Recognition of a Bacteroidota ester cyclase by an antibody Fv

An arginine on a helix of this Bacteroidota ester cyclase stands between an isoleucine and a nearby glutamate, offering an antibody Fv charge and nonpolar surface side by side. All structures and binding effects described here come from computation, and none has been measured.

Target: MDIASLNKTVVKRFNSAFMEKADLKVLPEIVADDFINHTAAKMVSSDVAGLIRFIEILHGGFSEIKVDIHEMIAEGDLVATRKTIHAVHTGMIFGHAPTGKAVTFSVMDFVKLRGGKYIAHWGQNNVMEVIGQL

Starting design: VH: EVQLVESGGGLVQPGGSLRLSCAASGFTDNINDIHWVRQAPGKGLEWVAYIYLEVGTTDYADSVKGRFTISADTSKNTAYLQMNSLRAEDTAVYYCSRRAFLGGGGLAFAYWGQGTLVTVSS VL: DIQMTQSPSSLSASVGDRVTITCRASQAIYDFLAWYQQKPGKAPKLLIYAASNLQSGVPSRFSGSGSGTDFTLTISSLQPEDFATYYCQSTFLTYTFGQGTKVEIK

Predicted structure:
Amino acid sequence: MDIASLNKTVVKRFNSAFMEKADLKVLPEIVADDFINHTAAKMVSSDVAGLIRFIEILHGGFSEIKVDIHEMIAEGDLVATRKTIHAVHTGMIFGHAPTGKAVTFSVMDFVKLRGGKYIAHWGQNNVMEVIGQL
Amino acid sequence: EVQLVESGGGLVQPGGSLRLSCAASGFTDNINDIHWVRQAPGKGLEWVAYIYLEVGTTDYADSVKGRFTISADTSKNTAYLQMNSLRAEDTAVYYCSRRAFLGGGGLAFAYWGQGTLVTVSS
Amino acid sequence: DIQMTQSPSSLSASVGDRVTITCRASQAIYDFLAWYQQKPGKAPKLLIYAASNLQSGVPSRFSGSGSGTDFTLTISSLQPEDFATYYCQSTFLTYTFGQGTKVEIK
Repeated sequence: MDIASLNKTVVKRFNSAFMEKADLKVLPEIVADDFINHTAAKMVSSDVAGLIRFIEILHGGFSEIKVDIHEMIAEGDLVATRKTIHAVHTGMIFGHAPTGKAVTFSVMDFVKLRGGKYIAHWGQNNVMEVIGQL
Repeated sequence: EVQLVESGGGLVQPGGSLRLSCAASGFTDNINDIHWVRQAPGKGLEWVAYIYLEVGTTDYADSVKGRFTISADTSKNTAYLQMNSLRAEDTAVYYCSRRAFLGGGGLAFAYWGQGTLVTVSS
Repeated sequence: DIQMTQSPSSLSASVGDRVTITCRASQAIYDFLAWYQQKPGKAPKLLIYAASNLQSGVPSRFSGSGSGTDFTLTISSLQPEDFATYYCQSTFLTYTFGQGTKVEIK
């Protein structure tokens, strides 16, 4: 299996185990100690701690979280993903009491990997825009 | 108000089984995890297990893996701890606890029940 | 697994004293560290979360500091009601408690 296919498998696992299931045990296996999220939201740090804070916030405000990956392209040590995240607003988030509304977040990101582990992330998404409309 | 209510503690013989319940009510946030933390008489706190109620993600302390099983009924916001092959060292007060988003810094164990005593003795 | 080591295991101090309790993690846990107070026969009570944030309703004489592997709980002026056992806890990946520090007032 070539490096591009292995890296895509790691990104799939990040989305299914971490994003959908909040399974923190996966992080030491697929995220490097020196990981940097170059586009981290301002309320979280750019390191692994920031990833954990983000998932805690997301799962605190939303349930039934499902990630649909639409495209995934790998070249060298980079993987680019276009995905949507589907959820239901069932918890308090940024001052918004639960509404029960179904929401969709649009995400495009790049990750850089070393030895099958995330070392860098860049992304654009509409998460805060969608939350602001609640 | 926010409440966690444990039940199911009691006296049981070594090798026996017991099922604890933790019913959660009054929460307005969606952190749907329930943790079990135990404390043997005169000893410190020991984390035992957790479950995310809706997604079903679980984890266990090494000391109980293979013997304890955590499960949930999400319609009742209730977690269960099935304790099998009980040993004298499992004697403890068992607390359930739930994390809360506390702002500024993330999640911590802000909510605790009053505990239920499990005694494993002949 | 992450191990949490508290120091000291117990201490005695007078009302008004500054008390310092330390907690060391066996690996970096960033700021995923909480402090709890427990009085006999009661459930633990959260004091500090994310290493340095004071929980609502906790007196301002309590403070937390540190990140990475070394953390400190400080009581700036010990009061008679602070007579308790204090626990640190990692919440990074696992939920390990330190062994506890018993604070006794002379």

Numbering is sequential along each chain. Antibody residues are labelled heavy or light, and all others belong to the target. Each candidate is built from and compared with the reference, the best design so far.

1. Light Y95→R replaces a CDR-L3 tyrosine that has no steady contact with the target. The candidate is predicted to bind far worse, and no reliable pose emerges. Target contacts do not explain this, though the ring may support the antibody's own loops.

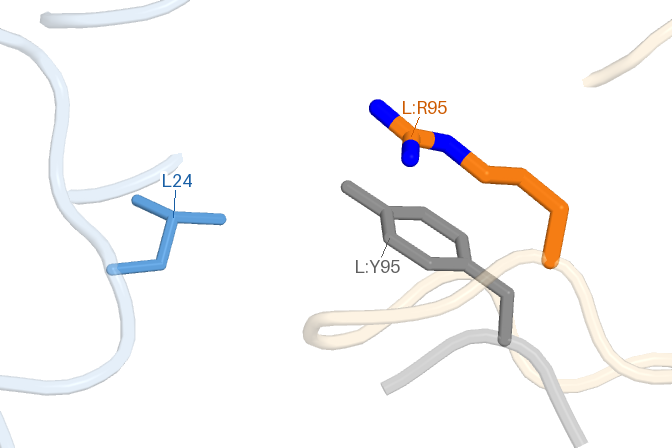
Light Y95→R beside target L24, with the old side chain gray, the new one orange and the target blue. Each close-up shows one of several predicted models, with close polar atoms joined by dashes; a bond that most other predictions lack is treated as absent in the text.

2. Light F32→D changes a CDR-L1 ring lying against A49, I52 and R53, while light Y95→N revisits the preceding position. The calculation strongly disfavors the pair and finds no dependable placement. Aspartate is probably a poor cover for this largely nonpolar patch, but the second substitution could be equally responsible.

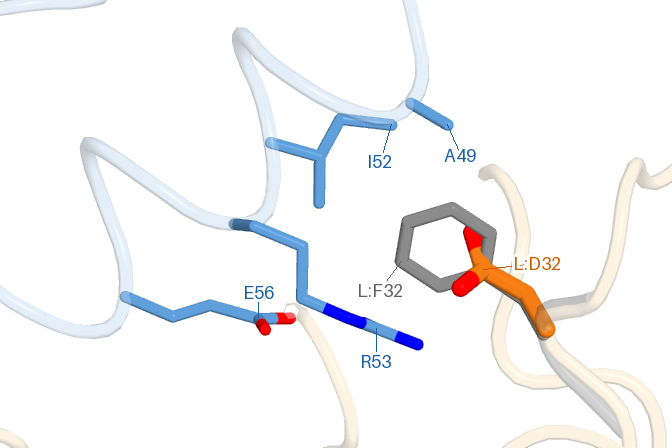
Light F32→D with target A49, I52, R53 and E56.

3. Light L93→G removes a CDR-L3 side chain that rests on L24, L27 and P28. The modelled interaction gets much weaker, and the pose becomes uncertain. Glycine presumably leaves these hydrophobic residues uncovered and may also loosen the loop.

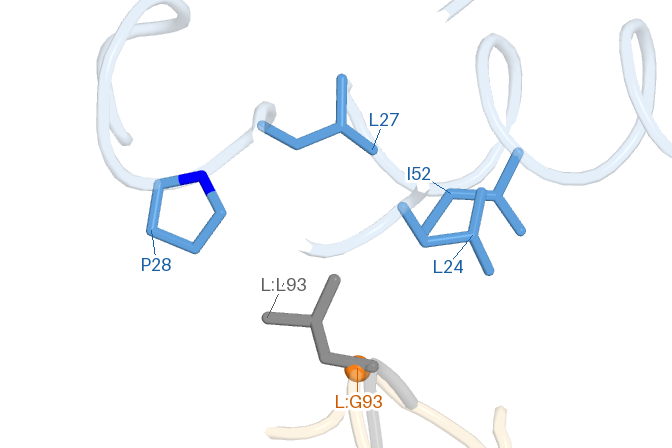
Light L93→G with target L24, L27, P28 and I52.

4. Heavy T58→M alters a CDR-H2 residue whose backbone hydrogen-bonds to K25. The candidate scores about level with the reference and is not kept. Methionine makes no lasting target contact, which suggests that the hydrogen bond contributes little.

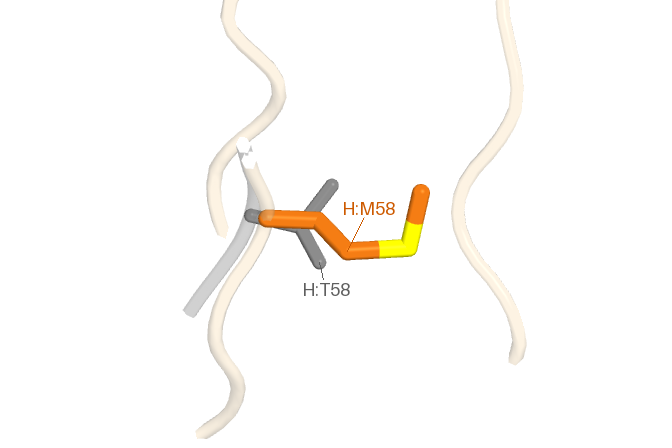
Heavy T58→M, with no target residue near enough to draw.

5. Heavy N30→Y is paired with heavy E54→T. The CDR-H1 asparagine hydrogen-bonds to T90 and the backbone of H59 and F62, while the CDR-H2 glutamate touches S63. Predicted binding is worse. Neither new residue holds a contact, the pose shifts, and CDR-H2 loses contacts with D23 and K25. A bulky ring probably cannot reproduce the small amide's hydrogen bonds, although the two effects are not separated.

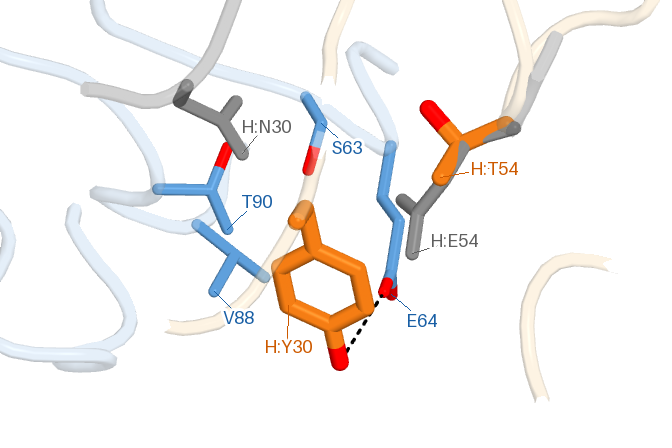
Heavy N30→Y and heavy E54→T with target S63, E64, V88 and T90.

6. Heavy E54→R reverses the charge of the residue touching S63. The modelled interaction is essentially unchanged, and the reference stays. Arginine only grazes S63. This tolerance points toward heavy N30→Y as the likelier cause of the preceding loss.

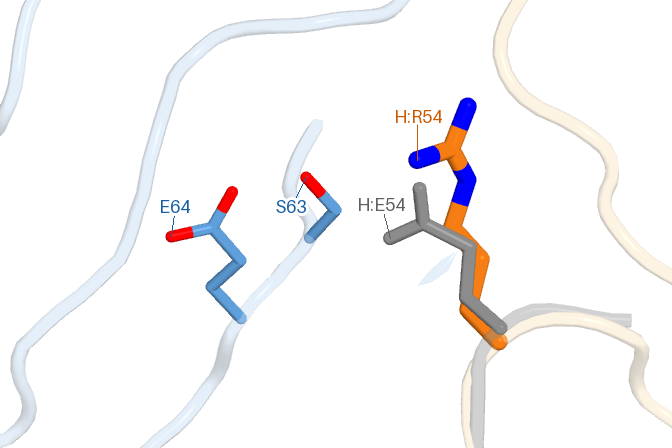
Heavy E54→R with target S63 and E64.

7. Heavy G105→Y adds a ring where the CDR-H3 backbone hydrogen-bonds to R53, and light F32→Y adds a hydroxyl to the ring over A49, I52 and R53. The candidate scores far below the reference, with no trustworthy pose. Either addition could crowd the helix, and the loop may need the backbone freedom of glycine.

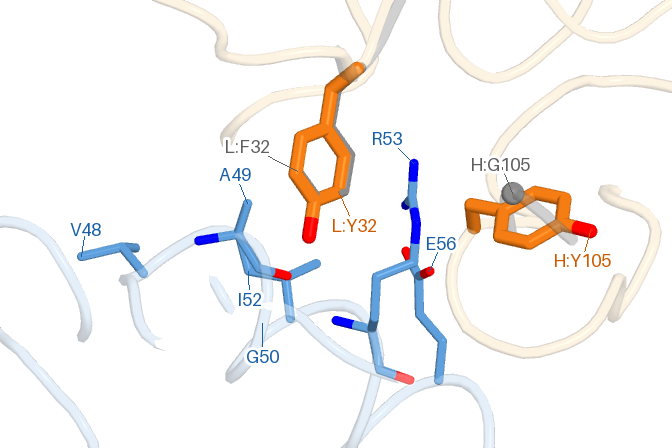
Light F32→Y and heavy G105→Y with target V48, A49, G50, I52, R53 and E56.

8. Heavy I31→V shortens a CDR-H1 side chain that sits against G60. This candidate is predicted to bind much worse and has no well-defined pose. Since glycine offers no side chain, the isoleucine may need its full reach to meet the helix, though the effect is surprisingly large for one carbon.

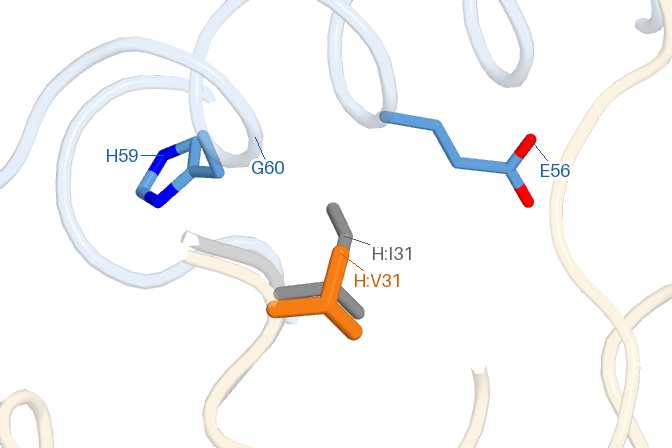
Heavy I31→V with target E56, H59 and G60.

9. Heavy T57→D replaces a CDR-H2 threonine that hydrogen-bonds to the K21 backbone and touches D23. The substitution is heavily disfavored by the calculation, which cannot settle on a complex. A carboxylate would likely repel D23 and, unlike a hydroxyl, cannot donate a hydrogen bond to a backbone carbonyl.

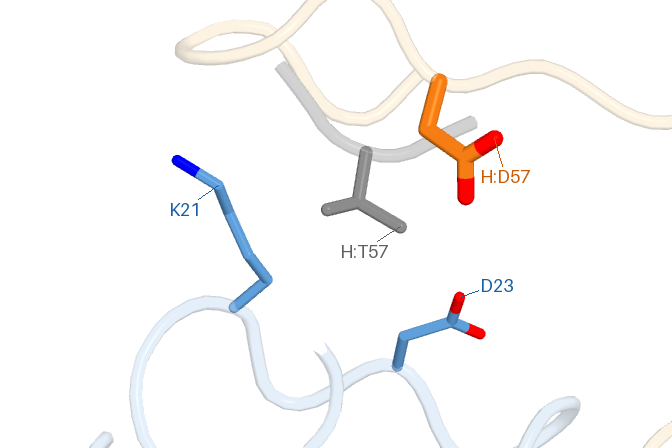
Heavy T57→D with target K21 and D23.

10. Heavy T28→G changes a CDR-H1 residue that just brushes P98, and heavy R99→P replaces the CDR-H3 arginine that forms a salt bridge with E56. The modelled interaction weakens sharply, leaving no credible pose. Proline is the more plausible culprit, since it removes the charge and constrains the loop, but it is not tested alone.

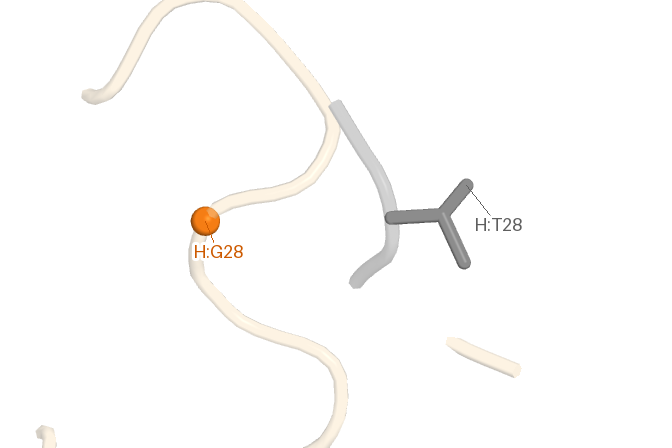
Heavy T28→G, with no target residue within drawing range.

11. Heavy D29→Y changes a CDR-H1 residue in marginal contact with G91 and M92, while light F92→Y modifies a CDR-L3 ring on V48 and I52. The calculation shows no real preference, so neither is kept. Heavy Y29 reaches P98 and light Y92 retains only I52. The bond from heavy T58 to K25 and the salt bridge from heavy R99 to E56 disappear, so gains and losses may cancel.

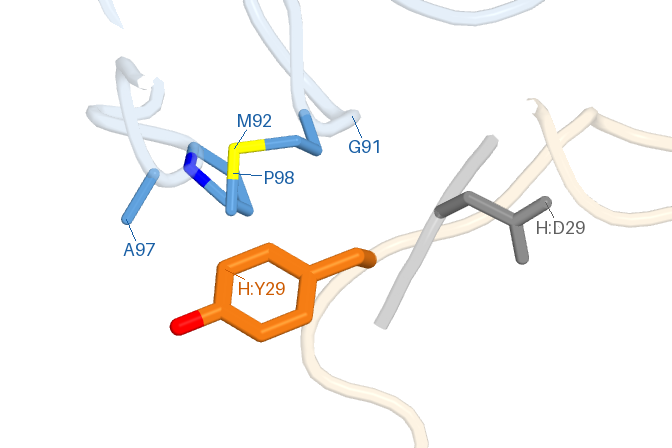
Heavy D29→Y with target G91, M92, A97 and P98.

12. Heavy D29→E lengthens the acid near G91 and M92, and light F32→Y again modifies the ring over A49, I52 and R53. The pair scores far below the reference and yields no reliable pose. Light F32→Y has now fared badly with two different partners, suggesting that its hydroxyl fits poorly, although no candidate isolates it.

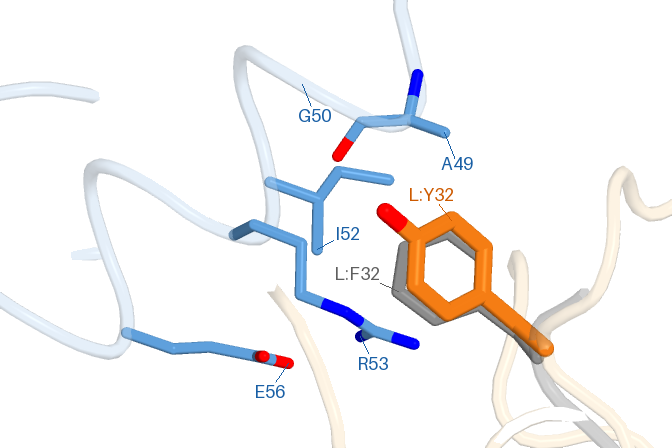
Light F32→Y with target A49, G50, I52, R53 and E56.

13. Heavy G103→D and heavy L107→I both lie in CDR-H3, where the glycine has no steady target contact and the leucine leans on E56. The candidate is predicted to bind better and becomes the reference. Heavy D103 touches M92 and heavy I107 stays on E56, while heavy T57 leaves D23 and heavy T58 loses its bond to K25. The added contact or a stiffer loop may help, but neither substitution can be credited alone.

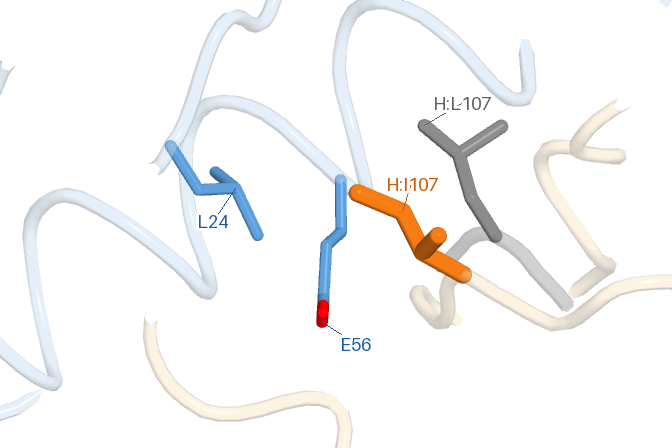
Heavy L107→I with target L24 and E56.

14. Heavy T58→A trims a residue that by now has no steady target contact. The modelled interaction gets stronger, and the substitution is carried forward. Alanine also stays clear of the target, but heavy N30 gains contact with E64, light Y30 hydrogen-bonds to D47, and light F92 makes contact with V48. The benefit appears indirect, perhaps from a small resettling of the Fv that methionine did not produce in the earlier design.

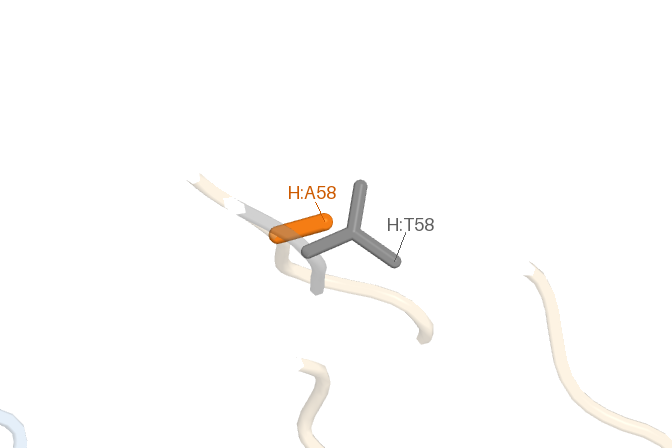
Heavy T58→A, with no target residue close enough to show.

15. Heavy V55→D changes a CDR-H2 valine that initially touched K21 but no longer does so steadily, and light F92→Y again alters the ring on V48 and I52. The calculation favors the pair, and both are kept. Heavy D55 forms a salt bridge with K21, and heavy E54 gains one with K66. Light Y92 holds only I52, and light Y30 loses its hydrogen bond to D47. Charge pairing is the likely source of the gain, although the aspartate is not tested alone.

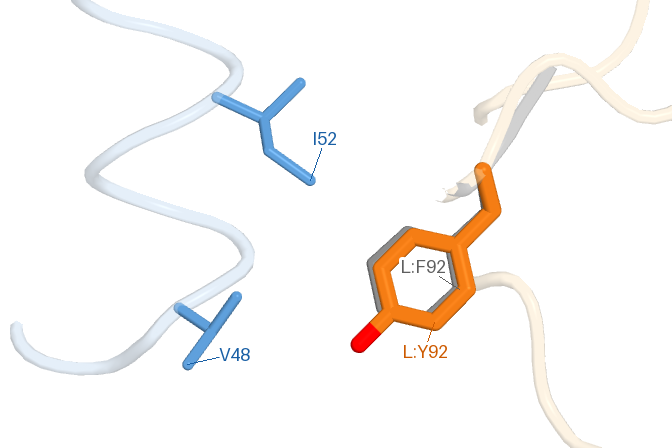
Light F92→Y with target V48 and I52.

This last candidate is the best overall. It carries heavy V55→D, T58→A, G103→D and L107→I together with light F92→Y, and is predicted to bind far better than the starting design, with a confidently modelled interface.

Final design: VH: EVQLVESGGGLVQPGGSLRLSCAASGFTDNINDIHWVRQAPGKGLEWVAYIYLEDGTADYADSVKGRFTISADTSKNTAYLQMNSLRAEDTAVYYCSRRAFLDGGGIAFAYWGQGTLVTVSS VL: DIQMTQSPSSLSASVGDRVTITCRASQAIYDFLAWYQQKPGKAPKLLIYAASNLQSGVPSRFSGSGSGTDFTLTISSLQPEDFATYYCQSTYLTYTFGQGTKVEIK

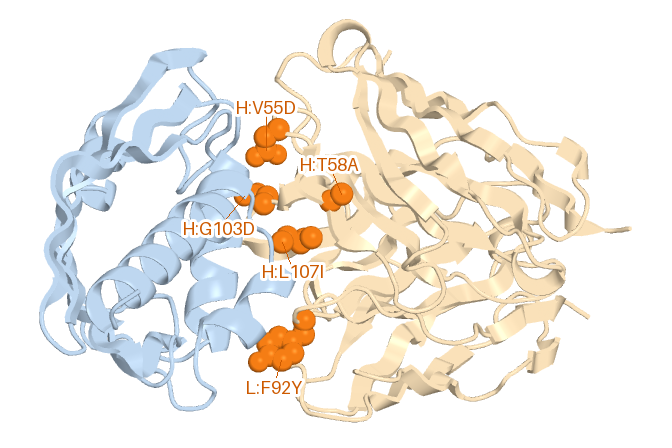
The final complex, with the target pale blue, the antibody pale orange and the side chains that differ from the start as orange spheres.

The predictions favor hydrophobic cover for the target's helices: light F32 over A49, I52 and R53, light L93 over L27 and P28, an aromatic ring at light 92 on I52, and heavy I107 against L24 and E56. Around this core they favor acids facing basic residues, with light D31 at R53, heavy D55 at K21, heavy D59 at K25 and heavy E54 at K66, although the last position tolerated arginine earlier.

Polar contacts complete the modelled fit. The backbones of heavy G105 and G106 hydrogen-bond to R53 and E56, and heavy Y50 bonds to D23. Heavy Y52 bonds to the K21 backbone, as does heavy R99, which in the final model also engages A22 and no longer pairs with E56.

The calculations argue against an acid at heavy 57 beside D23, against shortening heavy I31 or light L93, and against arginine at light 95. From paired substitutions, they more tentatively discourage replacing light F32, putting bulky rings at heavy 30 or 105, and introducing proline at heavy 99.